# Single edits to a minibinder against Cellulophaga YciE

The starting design was a 90-residue minibinder set against a mostly helical surface of YciE, a ferritin-like metal-binding protein from Cellulophaga.

Target sequence: MKHLTHLLEYQVKDLLDIELQLLQILPKIIFCAKDKYLLKLLHLHLQETTIQSIKIGQVGQVLEILHTTKTSEVMTSLIKQITLFLNKDIKSELKDAGIIAELQKIEYYKIACYDTALSYAKELKLTSITSLLNDTLNQVYEINESLTDLAENHMNKKAANKY

Starting design: MTKQEKRFDKQSKFHNKLPQSTFGFLAEVGRNKSKLKKLKKKFKKYLKKAEKELEKKFGDIDDEDDPTLNVFLAIKDVIDVILKEVDKMN

Predicted structure:
Amino acid sequence: MKHLTHLLEYQVKDLLDIELQLLQILPKIIFCAKDKYLLKLLHLHLQETTIQSIKIGQVGQVLEILHTTKTSEVMTSLIKQITLFLNKDIKSELKDAGIIAELQKIEYYKIACYDTALSYAKELKLTSITSLLNDTLNQVYEINESLTDLAENHMNKKAANKY
Amino acid sequence: MTKQEKRFDKQSKFHNKLPQSTFGFLAEVGRNKSKLKKLKKKFKKYLKKAEKELEKKFGDIDDEDDPTLNVFLAIKDVIDVILKEVDKMN
């Protein structure tokens, strides 16, 4: 009973690329952001994404995924979208609020992918992979909650202020 | 393109190589301790080089809000995270 293993491997290959693309764009986002609370959260997000990349790399190693050229087409589209947004000539408060919104789209996509991979690993009774994926999924939930809190309690209010 | 965007573009090759190197480094983590030791040395060397470039280019910058400085500090912390995680695997 290893047919499900191929779906797990497919998801892990996709997640490897998702994390790589996120790692590549986060420095550009940090360069463009201005709000000090957002910059602090983005700095933490880059560090946590680095940890997530390490953990999904360990999952790939356990699954003996030696190398992959797989590109996540959904992630590529999300990266193109935030890249175009970063280039807009708009008020910094609006740009900061929009950065949060674009990042949350990415983090919700990651939650869907990690949750699917976790469900496959659980069914396959792959204990070490399940532990790594669960730790990573919890981290992704935590950063997404922080993005929501910053948007709702600070950034959207700041962006709506016409003073 | 703004001056800041042009400056970031010139430096982006340095920043972008770190995420790609992370996956290459991680693919070998835990499989071969001698390779892990070599890669750890590589990242330590890269960190020292990045710190020297930061000091040369920015010196004693008092502007904590400099976007290029923010990126360099974030990347330095990424390298520190990688080294810490490697140590956990040993």

The binder made contact through helices 1 and 3. On helix 1, F8 lay against target K28 and F31, F23 against target L20, L26 against target I54, and R31 against target Q61. Helix 3 ran from P67 and V71, beside target F31, to V81, I82 and E85, along the stretch from target Q47 to I54.

All structures and changes in binding described here were computed, and none was checked by experiment. Each variant carried one edit and was compared with the baseline, the best design up to that point.

## M89→F

Binder M89, in a loop near the C-terminus, grazed target I54 and Q58. With phenylalanine there, the variant came out behind in the prediction. The complex could not be modelled with confidence, so the new contacts were unknown. A rigid ring may have been harder to accommodate at this edge than flexible methionine.

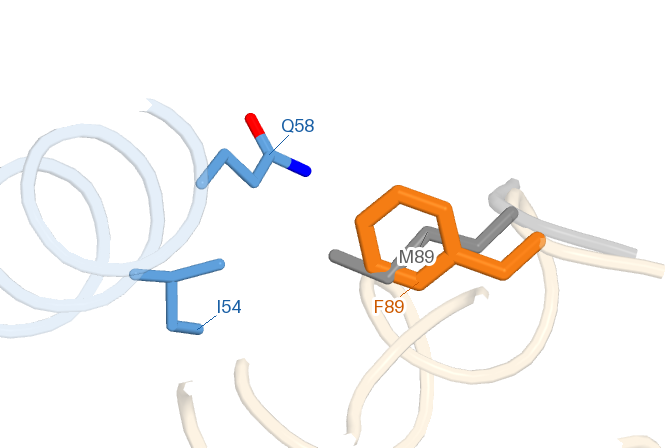
M89→F near target I54 and Q58, with the old side chain in gray, the new one in orange and target residues in blue. Here and below, any dashes link polar atoms that lie close in one sampled model; the description keeps to bonds found in a majority of the models.

## V71→I

Binder V71, on helix 3, nestled against target P27, I30 and F31. The isoleucine variant was a poorer predicted binder, and its placement on the target was uncertain. Isoleucine adds only one carbon, so the loss suggested that this hydrophobic site had little spare room.

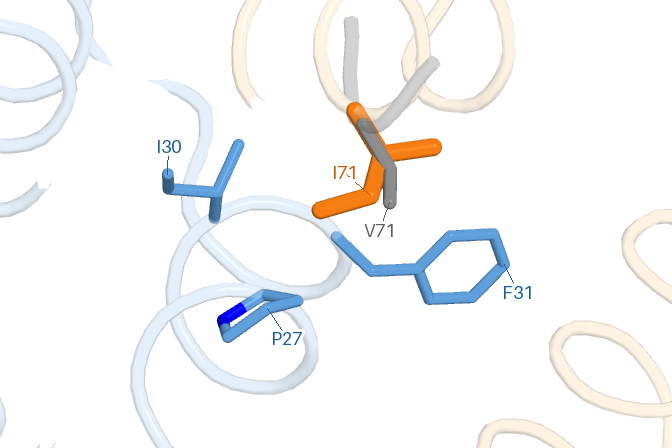
V71→I with target P27, I30 and F31.

## R31→K

Binder R31, on helix 1, rested against target Q61. Predicted binding was essentially unchanged with lysine. K31 only brushed Q61, which implied that the closer contact made by arginine contributed little, at least when a long, positive side chain remained.

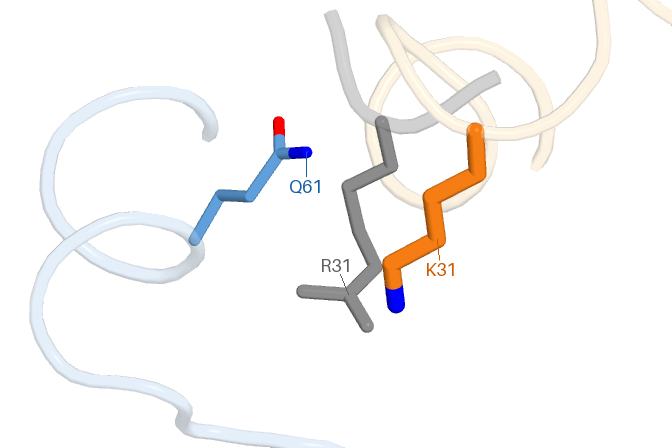
R31→K beside target Q61.

## A27→D

Binder A27, on helix 1, had no consistent contact with the target. Aspartate brought a predicted loss, and no reliable binding arrangement emerged. The contacts did not explain this, although aspartate is less favorable in helices than alanine and its charge is costly to shield from water.

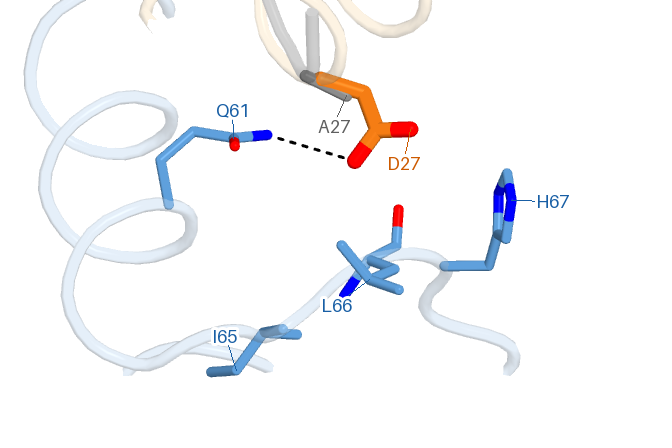
A27→D with target Q61, I65, L66 and H67.

## F23→L

Binder F23, on helix 1, leaned on target L20. The leucine variant came out about level with the baseline in the prediction. The smaller side chain only just reached target L20, so the aromatic ring appeared dispensable in this design.

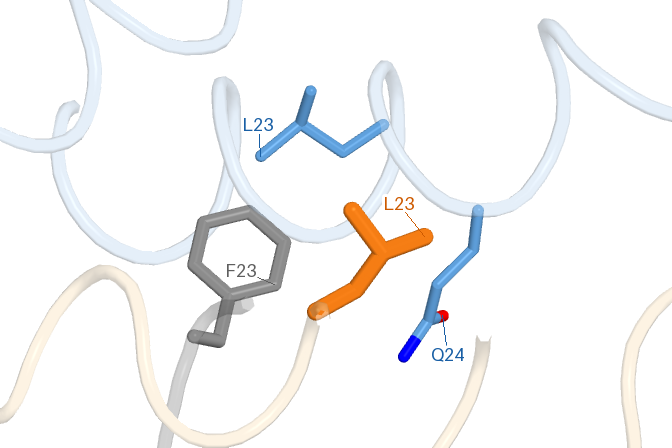
F23→L with target L23 and Q24, the old binder superimposed on the new pose.

## P67→N

Binder P67, at the start of helix 3, sat against target F31. Predicted binding was sharply reduced with asparagine, and the binder could no longer be placed with confidence. Proline offers a nonpolar ring that pairs well with an aromatic face, and it also constrains the backbone. Asparagine may have given up both advantages.

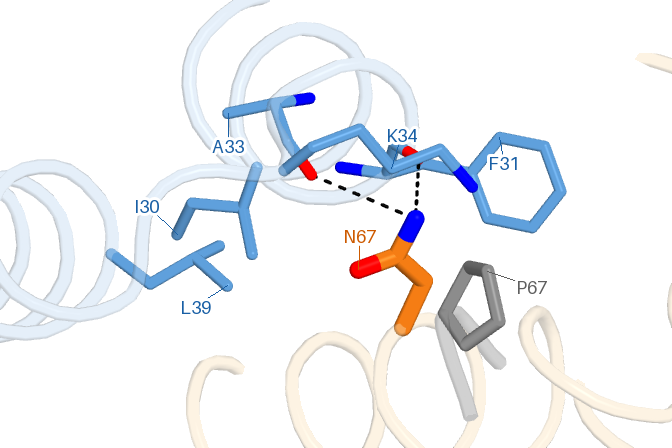
P67→N with target I30, F31, A33, K34 and L39.

## E85→L

Binder E85, late in helix 3, lay against target I54. Replacing it with leucine gave a poorer predicted binder. L85 made only glancing contact with target I51 and I54, and binder V81 lost its packing against target T50. Glutamate may have suited this position because its methylene groups could meet isoleucine while its charge stayed in water.

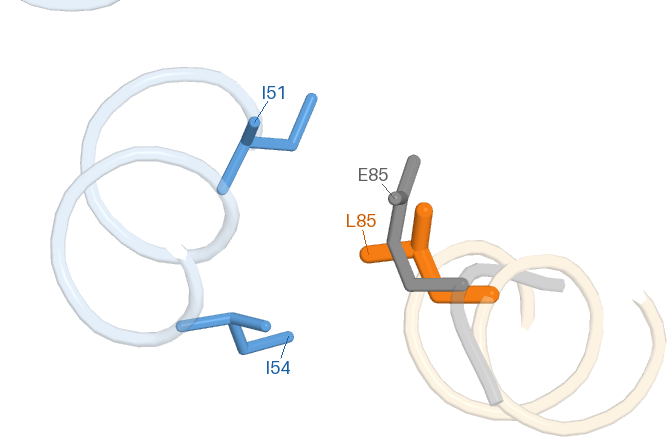
E85→L with target I51 and I54.

## E5→D

Binder E5, early in helix 1, lightly touched target F31. Shortening it to aspartate left predicted binding about the same. D5 formed a salt bridge with target K28, but exposed ion pairs compete with water, which may explain the lack of a net benefit.

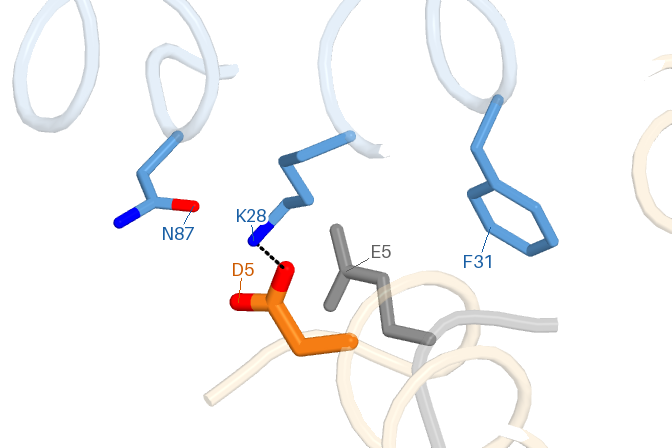
E5→D with target K28, F31 and N87.

## F8→W

Binder F8, on helix 1, was in close contact with target K28 and F31. Tryptophan produced neither a clear predicted gain nor a loss. W8 kept those partners and also reached target P27. The site apparently had room for the larger ring, but the extra coverage added little.

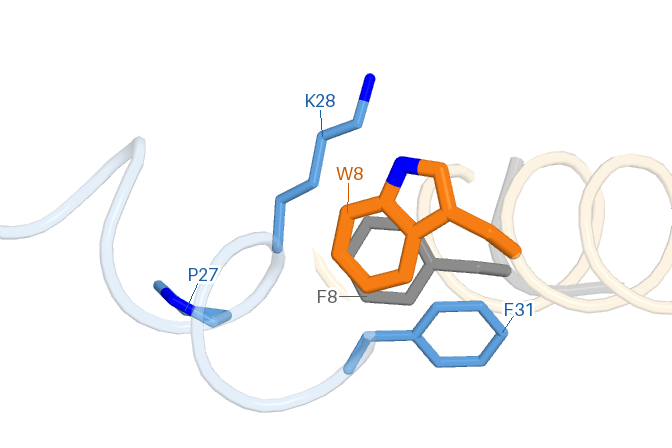
F8→W with target P27, K28 and F31.

## V81→I

Binder V81, on helix 3, fitted against target Q47, T50 and I51. The isoleucine variant was a comparable predicted binder. I81 stayed against Q47 and T50 but no longer packed with I51. Both valine and isoleucine branch at the β-carbon, and that shared shape may have preserved most of the fit.

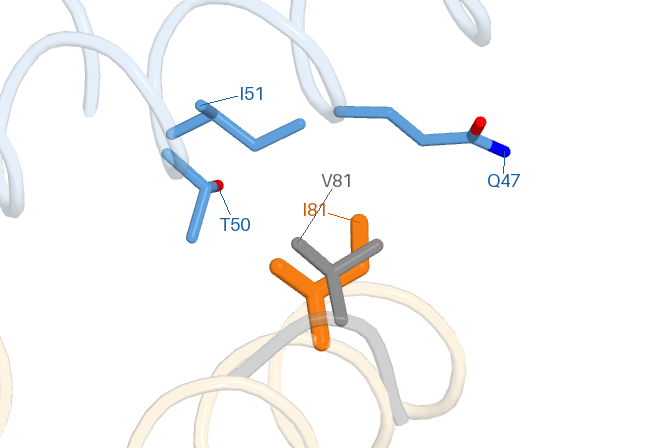
V81→I with target Q47, T50 and I51.

## Q20→E

Binder Q20, on helix 1, skimmed target L20 and Q24. With glutamate, the variant came out ahead in the prediction and became the baseline. E20 had no persistent contact with the target, so the contacts did not account for the gain. An indirect effect of the added charge, on the helix or its placement, was possible.

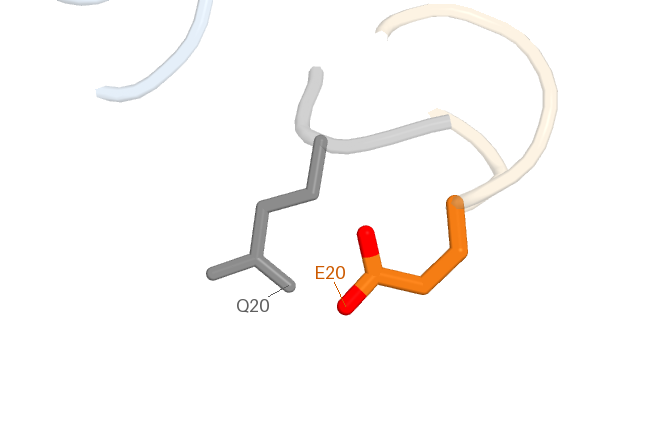
Q20→E with the old binder superimposed on the new pose and no target residue near enough to draw.

## E28→V

Binder E28, on helix 1, made no lasting contact with the target. Valine at this position reduced predicted binding relative to the Q20→E baseline. V28 grazed target Q61 and L66. Meanwhile, binder E85 gained packing with target I51, and binder D77 lost its contact with target Q47. The faint new contacts may not have repaid this rearrangement or valine's lower helix propensity.

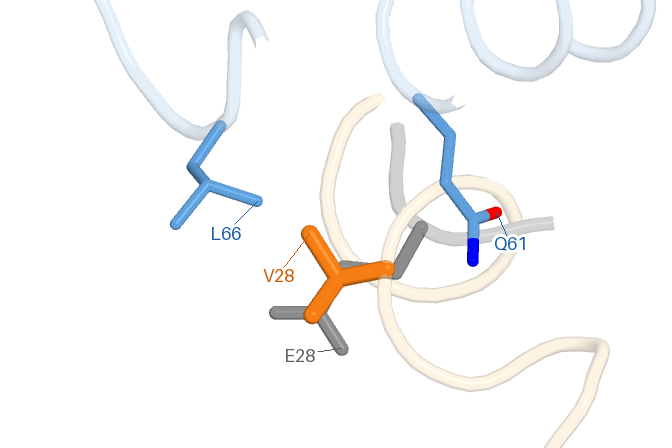
E28→V with target Q61 and L66, the old binder superimposed on the new pose.

## P19→L

Binder P19, on helix 1, did not steadily engage the target. Leucine gave a large predicted gain, and the edit was carried forward alongside Q20→E.

L19 packed against target L20, L23 and Q24. Elsewhere, binder L26 gained a backbone hydrogen bond to target Q61, binder T68 met target F31, and binder N70 met target L39. Binder V71 lost contact with target I30, as did binder V78 with target T50. Leucine probably helped by covering a hydrophobic patch that proline had left unused. It also restored a backbone NH, which may have steadied helix 1.

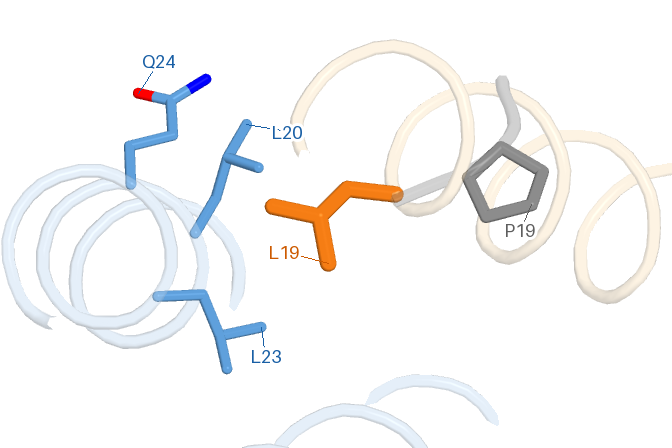
P19→L with target L20, L23 and Q24, the old binder superimposed on the new pose.

## V78→T

Binder V78, on helix 3, rested on target L46. Threonine made little difference to predicted binding, and the baseline was kept. T78 packed against target T50 instead, and binder D77 gained packing and a hydrogen bond with target H43. Hydrogen bonds were lost between binder H15 and the backbone of target L23, and between binder N70 and target H43. Threonine resembles valine in shape, and these exchanges may have roughly cancelled.

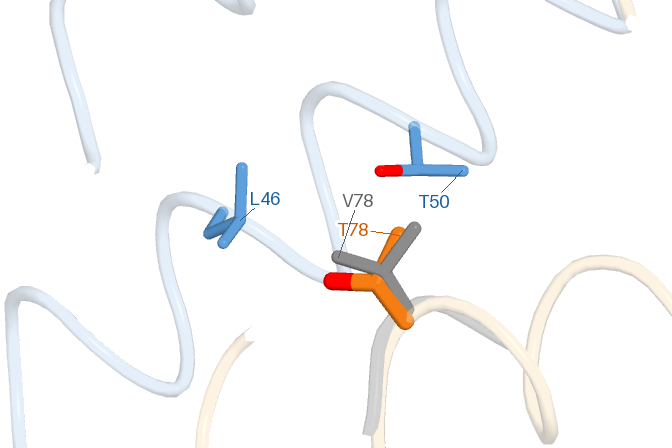
V78→T with target L46 and T50.

## V81→M

In the baseline, binder V81 still lay against target Q47, T50 and I51. The methionine variant came out far behind in the prediction. M81 kept Q47 and I51 but lost T50. Binder V71 gained contact with target P27 and I30, while binder F23, T68 and N70 lost their packing with target S53, F31 and L39, respectively.

These distant changes suggested that the long, unbranched side chain had shifted the binder. Isoleucine had been tolerated here in an earlier baseline and had kept the T50 contact, consistent with a preference for compact, branched residues.

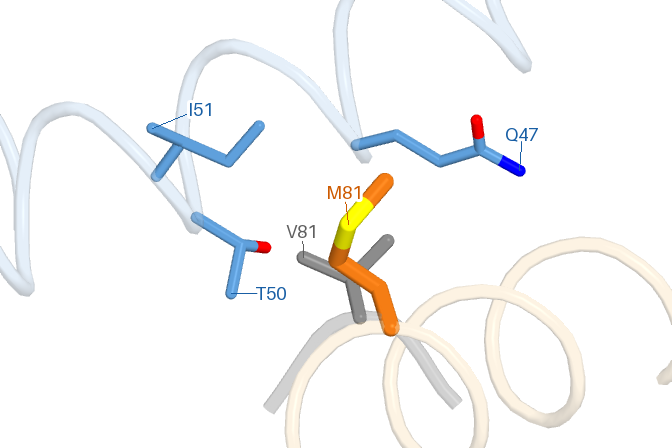
V81→M with target Q47, T50 and I51.

## The design with P19→L + Q20→E

The best design carried P19→L + Q20→E. It was a far better predicted binder than the start, and its interface was modelled with confidence.

Final design: MTKQEKRFDKQSKFHNKLLESTFGFLAEVGRNKSKLKKLKKKFKKYLKKAEKELEKKFGDIDDEDDPTLNVFLAIKDVIDVILKEVDKMN

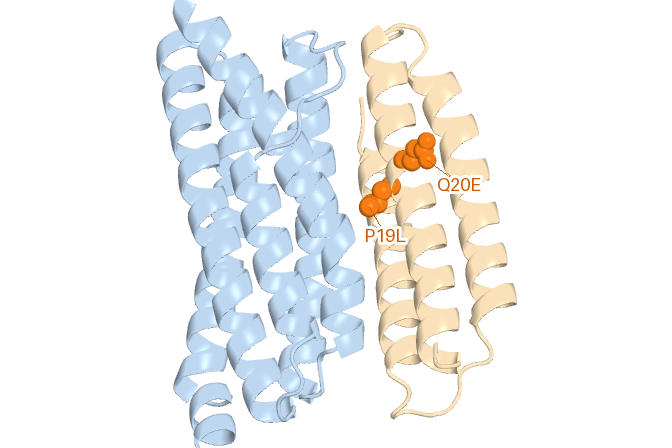
The final complex, with the target in pale blue, the binder in pale orange and side chains that differ from the start as orange spheres.

The predictions favored a binder that covered the hydrophobic patches of YciE with well-fitted side chains. On helix 1, they favored leucine at position 19, against target L20, L23 and Q24, and glutamate at position 20, for reasons that remained unclear. Around target F31, they favored proline at binder position 67 and valine at 71, with either phenylalanine or tryptophan at 8. Along target Q47 to I54, binder position 81 suited valine or isoleucine, and 85 suited glutamate over leucine. Binder positions 5, 23, 31 and 78 accepted the similar residues tried.

The predictions argued against a larger residue at binder position 71, methionine at 81, asparagine at 67 and aspartate at 27. Hydrophobic replacements at the margins, valine at 28 and phenylalanine at 89, were also disfavored. Added hydrophobicity gave a predicted gain only at position 19, where the new side chain settled onto the target's own leucines.